Designing a minibinder against an antibiotic biosynthesis monooxygenase

The target is an antibiotic biosynthesis monooxygenase from Actinomycetes.

Target sequence: MSTRRLIDFEVTSDEGAERVNEALVGVFEALAGQRPDGVRLAYWRVTGGRRFHALIELVDEGPNPLMDIPASRALPGLIGSCVDGGYPRPVTVELVGSYGFDV

Starting binder sequence: NFKILNPEEKEEMIEKLEKAANEMKKIAKEREGSPVGKRLEEIVVLAYEYEHIFTEATEPDSDYEEALKKFFELVEEFKRLIN

This is the structural model for those sequences.
């Protein structure tokens, strides 16, 4: 059974937003190279802004594959440092539908 | 066989870790221009990282135990730097 979690946060500075953005580029470069099974990940940044949204889908009940990739493992620390209150609490969601996200 | 916290104990520990990391972040911001400011910021980033590792662990393994140990080691270093 897969689980889906949404994460939403706003960083407190423009510098923080650029640091998070740069870290995200590194995470997705690592994912493209290693191609781990059992995870789907997408991040969005509000255009020109400090707010980010993410979807994390884990297909298996086992360990989270993102924790085995150094860039992914480190990302929550940076986000927590940049967000009032620390790392955002994920919300578990159900997929109601999707269209056109295949590339 | 470490320290398998029941769900209530784990939630209490998560709250403790979050409070400590948030306080360190506040102090690190106040001192960002100081000689130790860069290291204080690094400690804050690492503290949130280890808190997240602890929070996400579903089974007691070496990551679970090490994350908690490392977090409190960072707190002690932070305290030494701001004295």
């Amino acid at each position: 059974m897969s689980t889906r979690r949404l994460i939403d946060f706003e960083v407190t500075s423009d510098e923080g937003a650029e640091r998070v953005n740069e870290a995200l580029v590194g995470v997705f470069e690592a994912l493209a190279g290693q191609r781990p099974d059992g995870v789907r990940l997408a991040y969005w940044r509000v255009t020109g802004g400090r707010r980010f949204h993410a979807l994390i889908e884990l297909v298996d009940e086992g360990p989270n594959p993102l924790m085995d990739i150094p860039a992914s493992r480190a990302l929550p620390g940076l986000i927590g440092s940049c967000v009032d209150g620390g790392y955002p609490r994920p919300v578990t969601v159900e997929l109601v539908g999707s269209y056109g996200f295949d590339v | 066989n470490f320290k398998i916290l029941n769900p209530e104990e784990k939630e209490e520990m998560i709250e403790k870790l979050e409070k400590a990391a948030n306080e360190m972040k506040k102090i690190a911001k106040e001192r960002e221009g100081s000689p130790v400011g860069k290291r204080l910021e690094e400690i804050v980033v690492l503290a949130y990282e280890y808190e997240h590792i602890f929070t996400e662990a579903t089974e007691p393994d070496s990551d679970y135990e090490e994350a908690l140990k490392k977090f409190f080691e960072l707190v002690e270093e932070f305290k030494r730097l701001i004295n």

All structures and binding outcomes here are computed predictions, and none has been measured.

What does E11K+E49D do to the starting binder, the first parent sequence? Glu11, in the binder's helix 1, forms a salt bridge with target Arg89, and Glu49, in helix 2, rests against target Ala74. The result is a predicted loss. The binder adopts a different pose, with Lys11 making no lasting contact and Asp49 reaching target Arg5 and Asn64. Reversing a charge that paired with arginine may hurt, but either edit could be responsible.

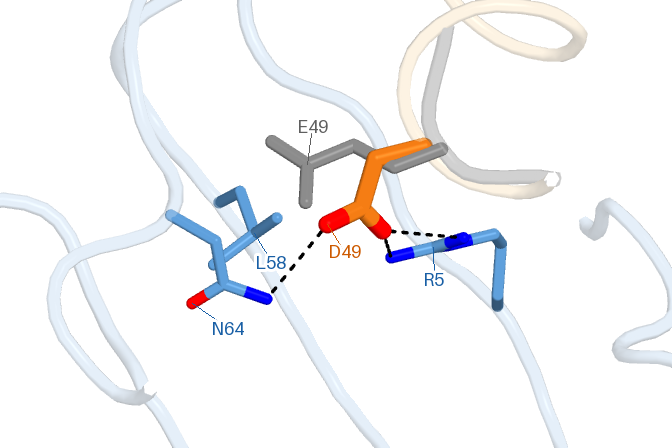
E49D near target Arg5, Leu58 and Asn64, with the old binder laid onto the new pose, the old side chain gray, the new one orange and target residues blue. Dashes in these pictures mark polar contacts in a single prediction; the description keeps to bonds found in a majority of the models.

How does N22K+D63G fare? Asn22 in helix 1 lies against target Gly85, while Asp63 in helix 3 pairs with target Arg73. The modelled interface deteriorates. Lys22 only grazes target Asp84, and Gly63 has no side chain to hold the arginine. Glycine also tends to loosen helices, which may add to the cost.

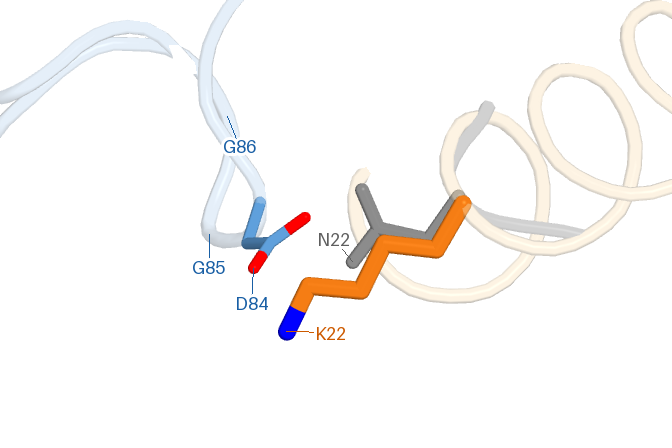
N22K beside target Asp84, Gly85 and Gly86.

What follows from Y48H+E49F, both in helix 2? Tyr48 covers target Gly77, Gly80, Ser81 and Gly86, and Glu49 touches Ala74. The modelled interaction gets weaker. The smaller His48 misses Gly86, and Phe49 leans on target Arg73. That arginine loses its contacts with binder Ile53 and Asp63, and Ile53 also leaves target Met67, so the new ring may be disturbing its neighbours.

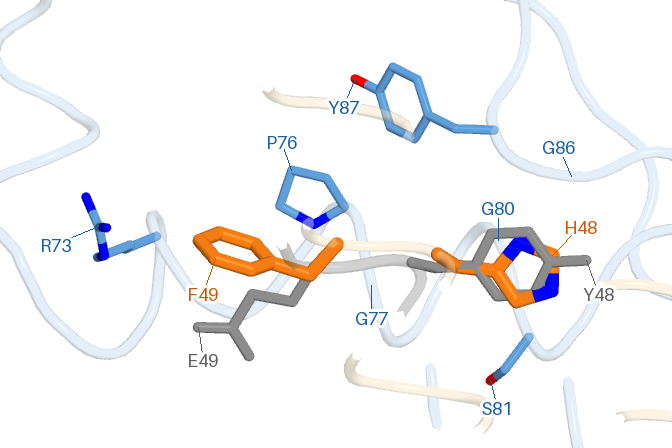
Y48H+E49F with target Arg73, Gly77, Gly80, Ser81 and Gly86.

What about V45I+Y48L? Val45 in helix 2 touches target Gly77, at the edge of the patch under Tyr48. This candidate brings a large predicted loss, and no binding pose can be trusted. Glycines leave the target's backbone exposed, and leucine probably covers such a surface less well than a flat ring, though the edits are not tested separately.

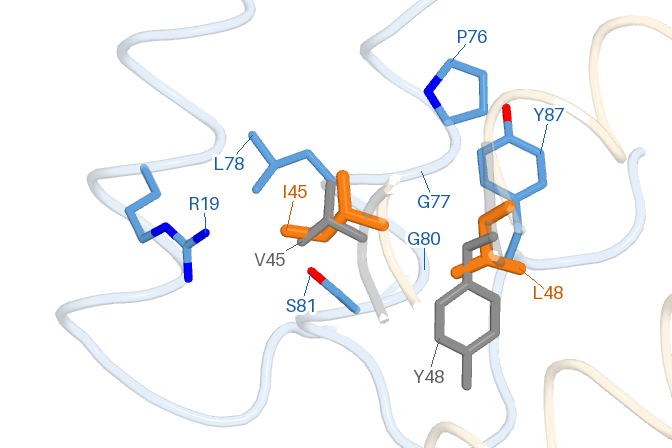
V45I+Y48L near target Gly77, Leu78, Gly80 and Ser81.

What happens with E41K alone? Glu41 in helix 2 makes a salt bridge with target Arg19. The modelled interface deteriorates sharply, leaving the binder's placement uncertain. Lysine would put a positive charge opposite another, so repulsion is a likely cause.

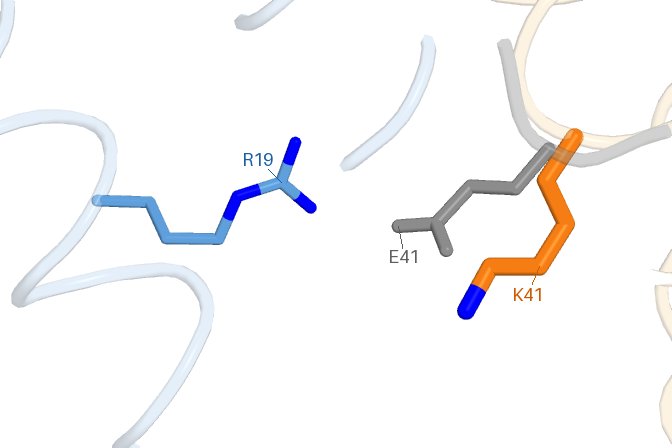
E41K and target Arg19.

How does K16L+H52P compare with the parent sequence? Lys16 in helix 1 has no regular target partner, whereas His52 in helix 2 sits against target Pro76 and Tyr87. The modelled interaction gets much weaker, with no reliable pose. Proline is the likelier cause, since it removes the imidazole ring and interrupts the backbone hydrogen bonds of a central helix.

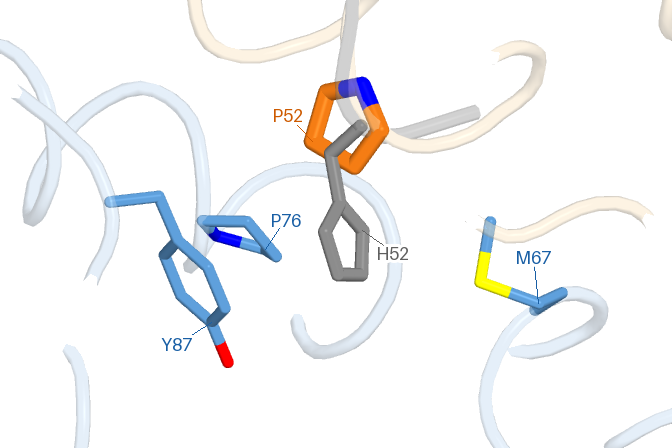
H52P near target Met67, Pro76 and Tyr87, with the candidate laid onto the earlier pose.

What comes of E11Q+E56L? Glu11 pairs with target Arg89, and Glu56 in helix 2 with target Arg5. A large predicted loss follows, and the binder finds no convincing position. Neither replacement is charged, so the candidate probably suffers from giving up salt bridges, although the share of each is unknown.

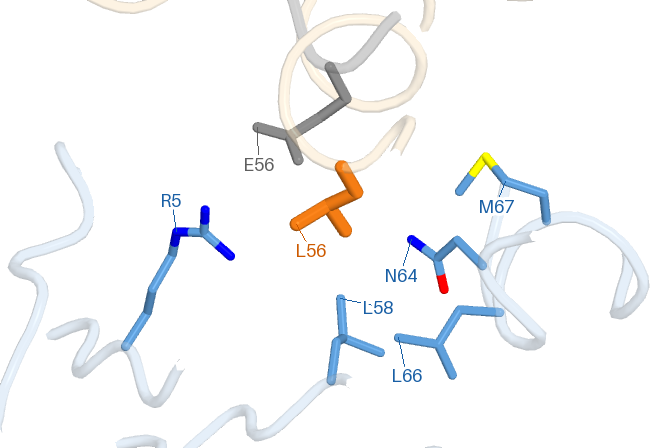
E56L among target Arg5, Leu58, Asn64 and Met67.

What is the effect of K25E? Lys25 in helix 1 hydrogen bonds to the backbone of target Gly80 and Val83 and lies against Ser81. The modelled interface deteriorates greatly, and no dependable pose emerges. Lysine can donate hydrogen bonds to backbone carbonyl oxygens, whereas glutamate cannot and would probably be repelled by them.

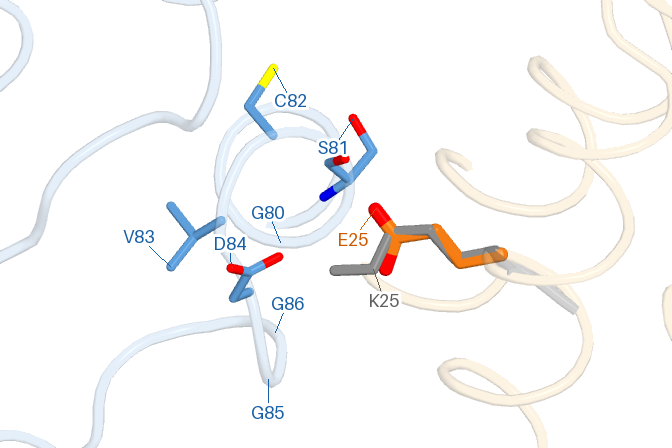
K25E near target Gly80, Ser81 and Val83, with the candidate laid onto the earlier pose.

Where does H52Y lead? His52 contacts target Pro76 and Tyr87 from helix 2. The modelled interface improves, and this candidate becomes the parent sequence. Tyr52 keeps both contacts and adds target Met67, suggesting that the larger ring fills this mostly hydrophobic site more completely.

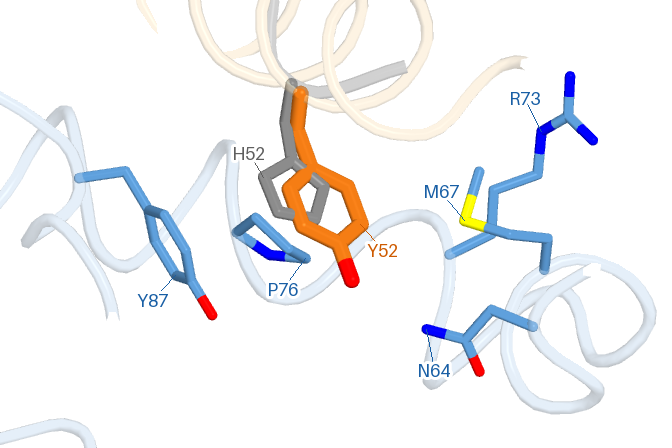
H52Y with target Met67, Pro76 and Tyr87.

What does Y48N+E56V do? Tyr48 spans the glycine-rich patch, and Glu56 now touches target Met67 as well as pairing with Arg5. The predicted loss is large, with no credible pose. Asparagine offers far less surface than tyrosine, and valine cannot form a salt bridge, so either edit might explain it.

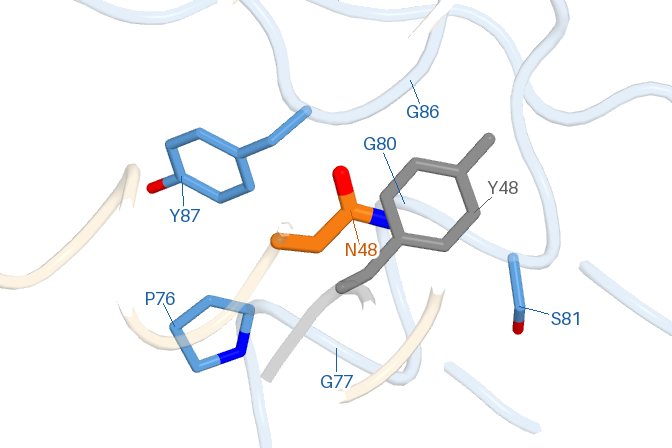
Y48N near target Gly77, Gly80, Ser81 and Gly86.

How does V45I+E49R turn out? These helix 2 residues touch target Gly77 and Ala74, respectively. The modelled interaction gets stronger, and both edits enter the parent sequence. Ile45 extends to target Leu78 while keeping Gly77, and Arg49 still rests on Ala74. The added hydrophobic contact may help, but neither edit can take sole credit. Isoleucine's presence here does make Y48L the likelier cause of the earlier V45I+Y48L loss.

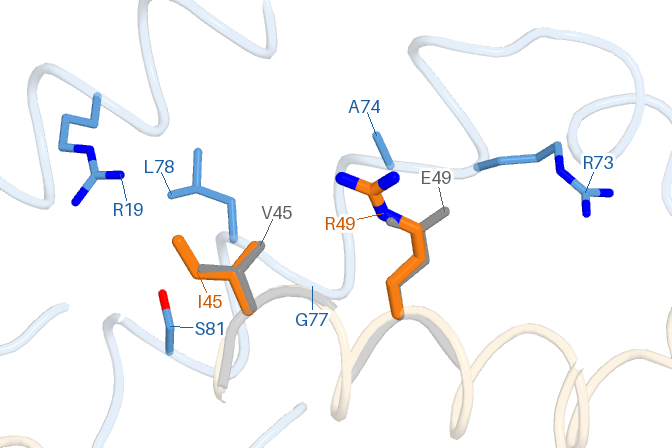
V45I+E49R with target Ala74, Gly77 and Leu78.

What is the result of Y52F+P60R? Tyr52 meets target Met67, Pro76 and Tyr87, while Pro60, in a binder loop, has no stable target contact. The modelled interaction is about the same, and the parent sequence is kept. Phe52 preserves those contacts and Arg60 adds none, suggesting that the ring at 52 matters more than its hydroxyl.

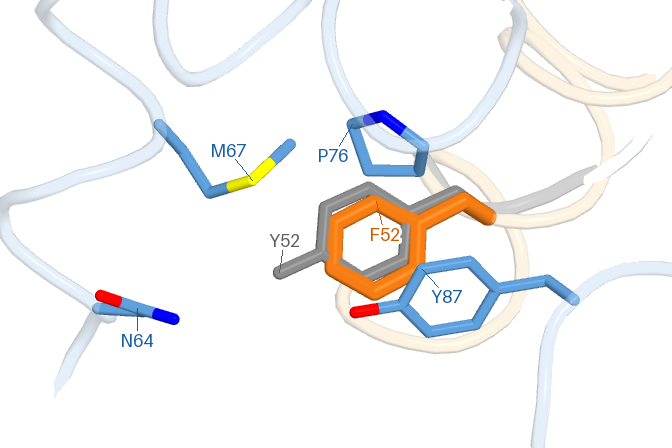
Y52F with target Met67, Pro76 and Tyr87.

What does I53W bring? Ile53 in helix 2 sits against target Met67 and Arg73. There is no clear predicted gain or loss, so isoleucine stays. Trp53 keeps both partners and hydrogen bonds to the backbone of Arg73. The site seems to have room for bulk, but an extra bond does not guarantee a benefit.

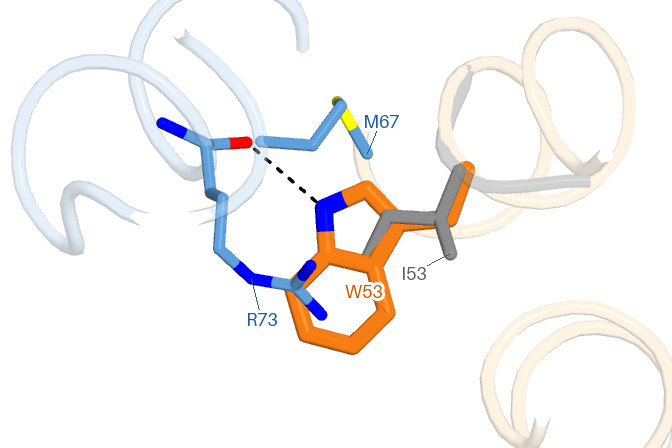
I53W with target Met67 and Arg73.

What happens with K25E+D63E? Lys25 bonds to the target backbone at Gly80 and Val83, and Asp63 pairs with Arg73. The modelled interface deteriorates. Glu63 keeps the salt bridge, but Glu25 only brushes the stretch from Gly80 to Gly86. Binder Lys29 picks up target Asp84, and Ile45 shifts from Leu78 to Ser81. The missing backbone bonds probably explain the loss, as with K25E alone, though this time a pose survives.

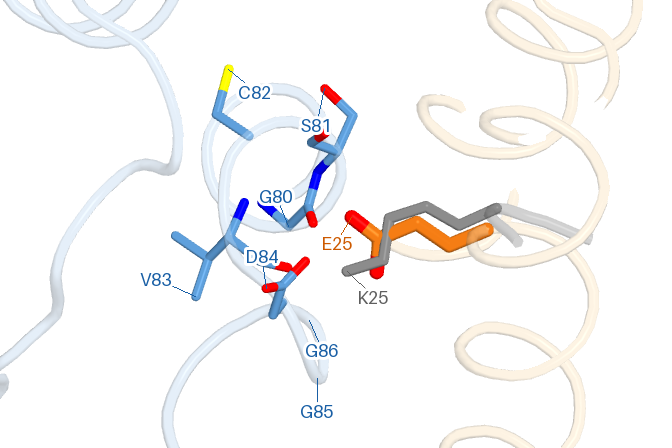
K25E beside the target stretch from Gly80 to Gly86.

How does E41T+I53T perform? Glu41 pairs with target Arg19, and Ile53 touches Met67 and Arg73. The outcome is a predicted loss. Thr41 has no lasting partner, Thr53 keeps only Met67, and binder Ile45 slips off Leu78. Threonine is probably too short at one or both sites, and it lacks the charge to pair with Arg19.

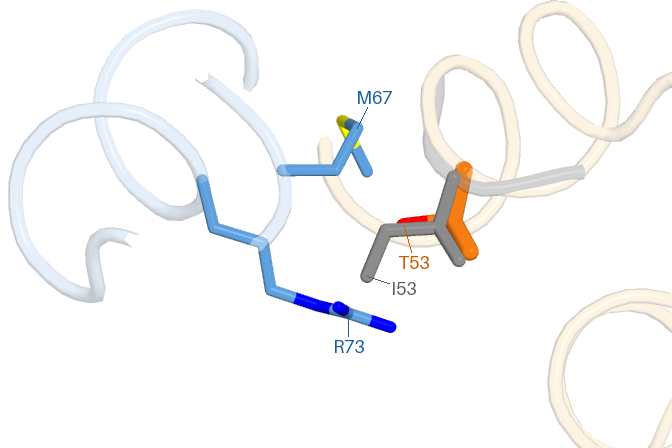
I53T with target Met67 and Arg73.

What follows from E18N+P60R? In the parent sequence, Glu18 in helix 1 forms a salt bridge with target Arg89, and Pro60 has no steady partner. This is a predicted gain, and both edits are carried forward. Asn18 trades the salt bridge for a hydrogen bond to the backbone of target Gly85, while binder Val44 loses touch with Ser81. Arg60 makes no lasting contact and brought no gain alongside Y52F, so the asparagine's amide is the likelier contributor, though it is never tested alone.

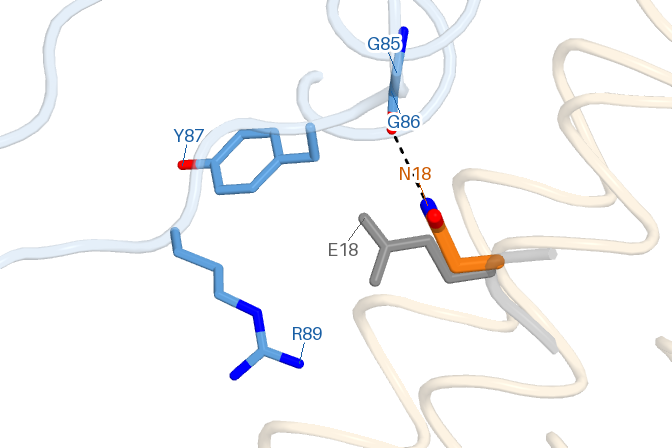
E18N near target Gly85, Gly86, Tyr87 and Arg89.

What about Y52F+S62Q? Tyr52 still contacts target Met67, Pro76 and Tyr87, and Ser62 in helix 3 has no regular target contact. The modelled interface is essentially unchanged, and the parent sequence stands. Phe52 holds the same partners and Gln62 finds none, again suggesting that the hydroxyl at 52 is dispensable.

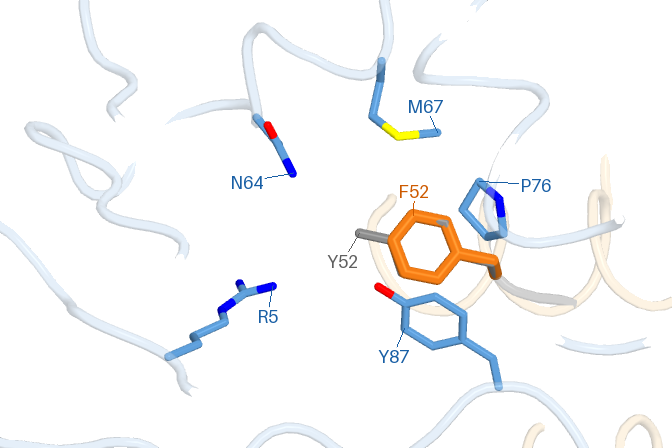
Y52F with target Asn64, Met67, Pro76 and Tyr87.

Where does N18T+D63S lead? Asn18 bonds to the backbone of target Gly85, and Asp63 pairs with Arg73. The modelled interaction gets weaker. Thr18 scarcely reaches Gly85, and the neutral Ser63 lets go of Arg73. Binder Asn22 takes up a hydrogen bond to the Gly85 backbone, apparently without making up the difference.

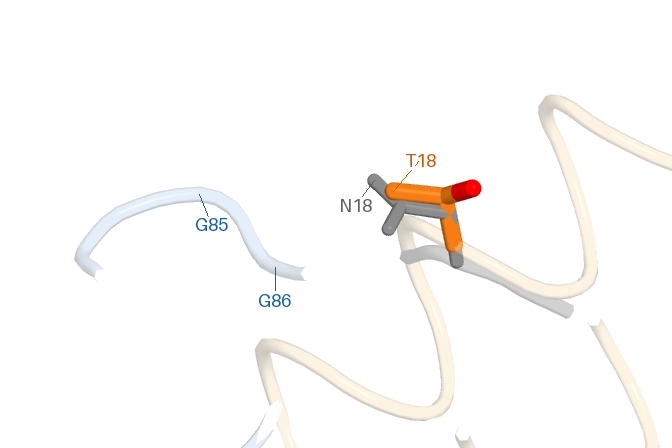
N18T beside target Gly85 and Gly86.

What is the effect of N18E+R49Q? Asn18 holds the backbone of target Gly85, and Arg49 lies against Ala74. A predicted loss results. Gln49 keeps its contact, but Glu18 only skims Gly85 and Tyr87 and does not regain the Arg89 salt bridge. This fits a preference for asparagine at 18, although R49Q may contribute too.

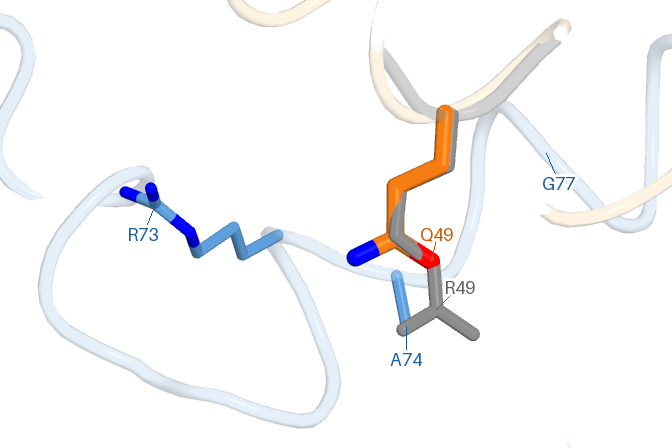
R49Q near target Arg73, Ala74 and Gly77.

The best design overall carries E18N+V45I+E49R+H52Y+P60R. It shows a large predicted gain over the starting binder, and its interface is modelled with confidence.

Final binder sequence: NFKILNPEEKEEMIEKLNKAANEMKKIAKEREGSPVGKRLEEIVILAYRYEYIFTEATERDSDYEEALKKFFELVEEFKRLIN

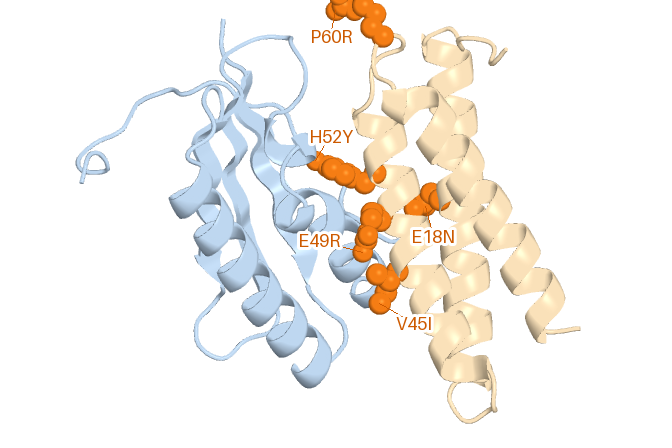
The final complex, with the target pale blue, the binder pale orange and side chains that differ from the start as orange spheres.

What, then, does this target want from a binder? The predictions favor a hydrophobic and aromatic face on the binder's helix 2: tyrosine at 48 over the target's glycine-rich patch, tyrosine or phenylalanine at 52 against Met67, Pro76 and Tyr87, and isoleucine or tryptophan at 53 against Met67 and Arg73. Isoleucine at 45 and arginine at 49, which are supported as a pair, cover target Gly77, Leu78 and Ala74.

Around this face, the predictions favor acidic binder residues at 11, 41, 56 and 63, opposite target Arg89, Arg19, Arg5 and Arg73. Only position 41 is tested by a lone edit. On helix 1, they favor hydrogen bond donors for the target's exposed backbone, namely Lys25 and probably Asn18, with Asn22 lying against target Gly85. They argue against reversing the charge at 25 or 41, removing the acids that face arginines, shrinking the side chain at 48 or 53, and placing proline at 52.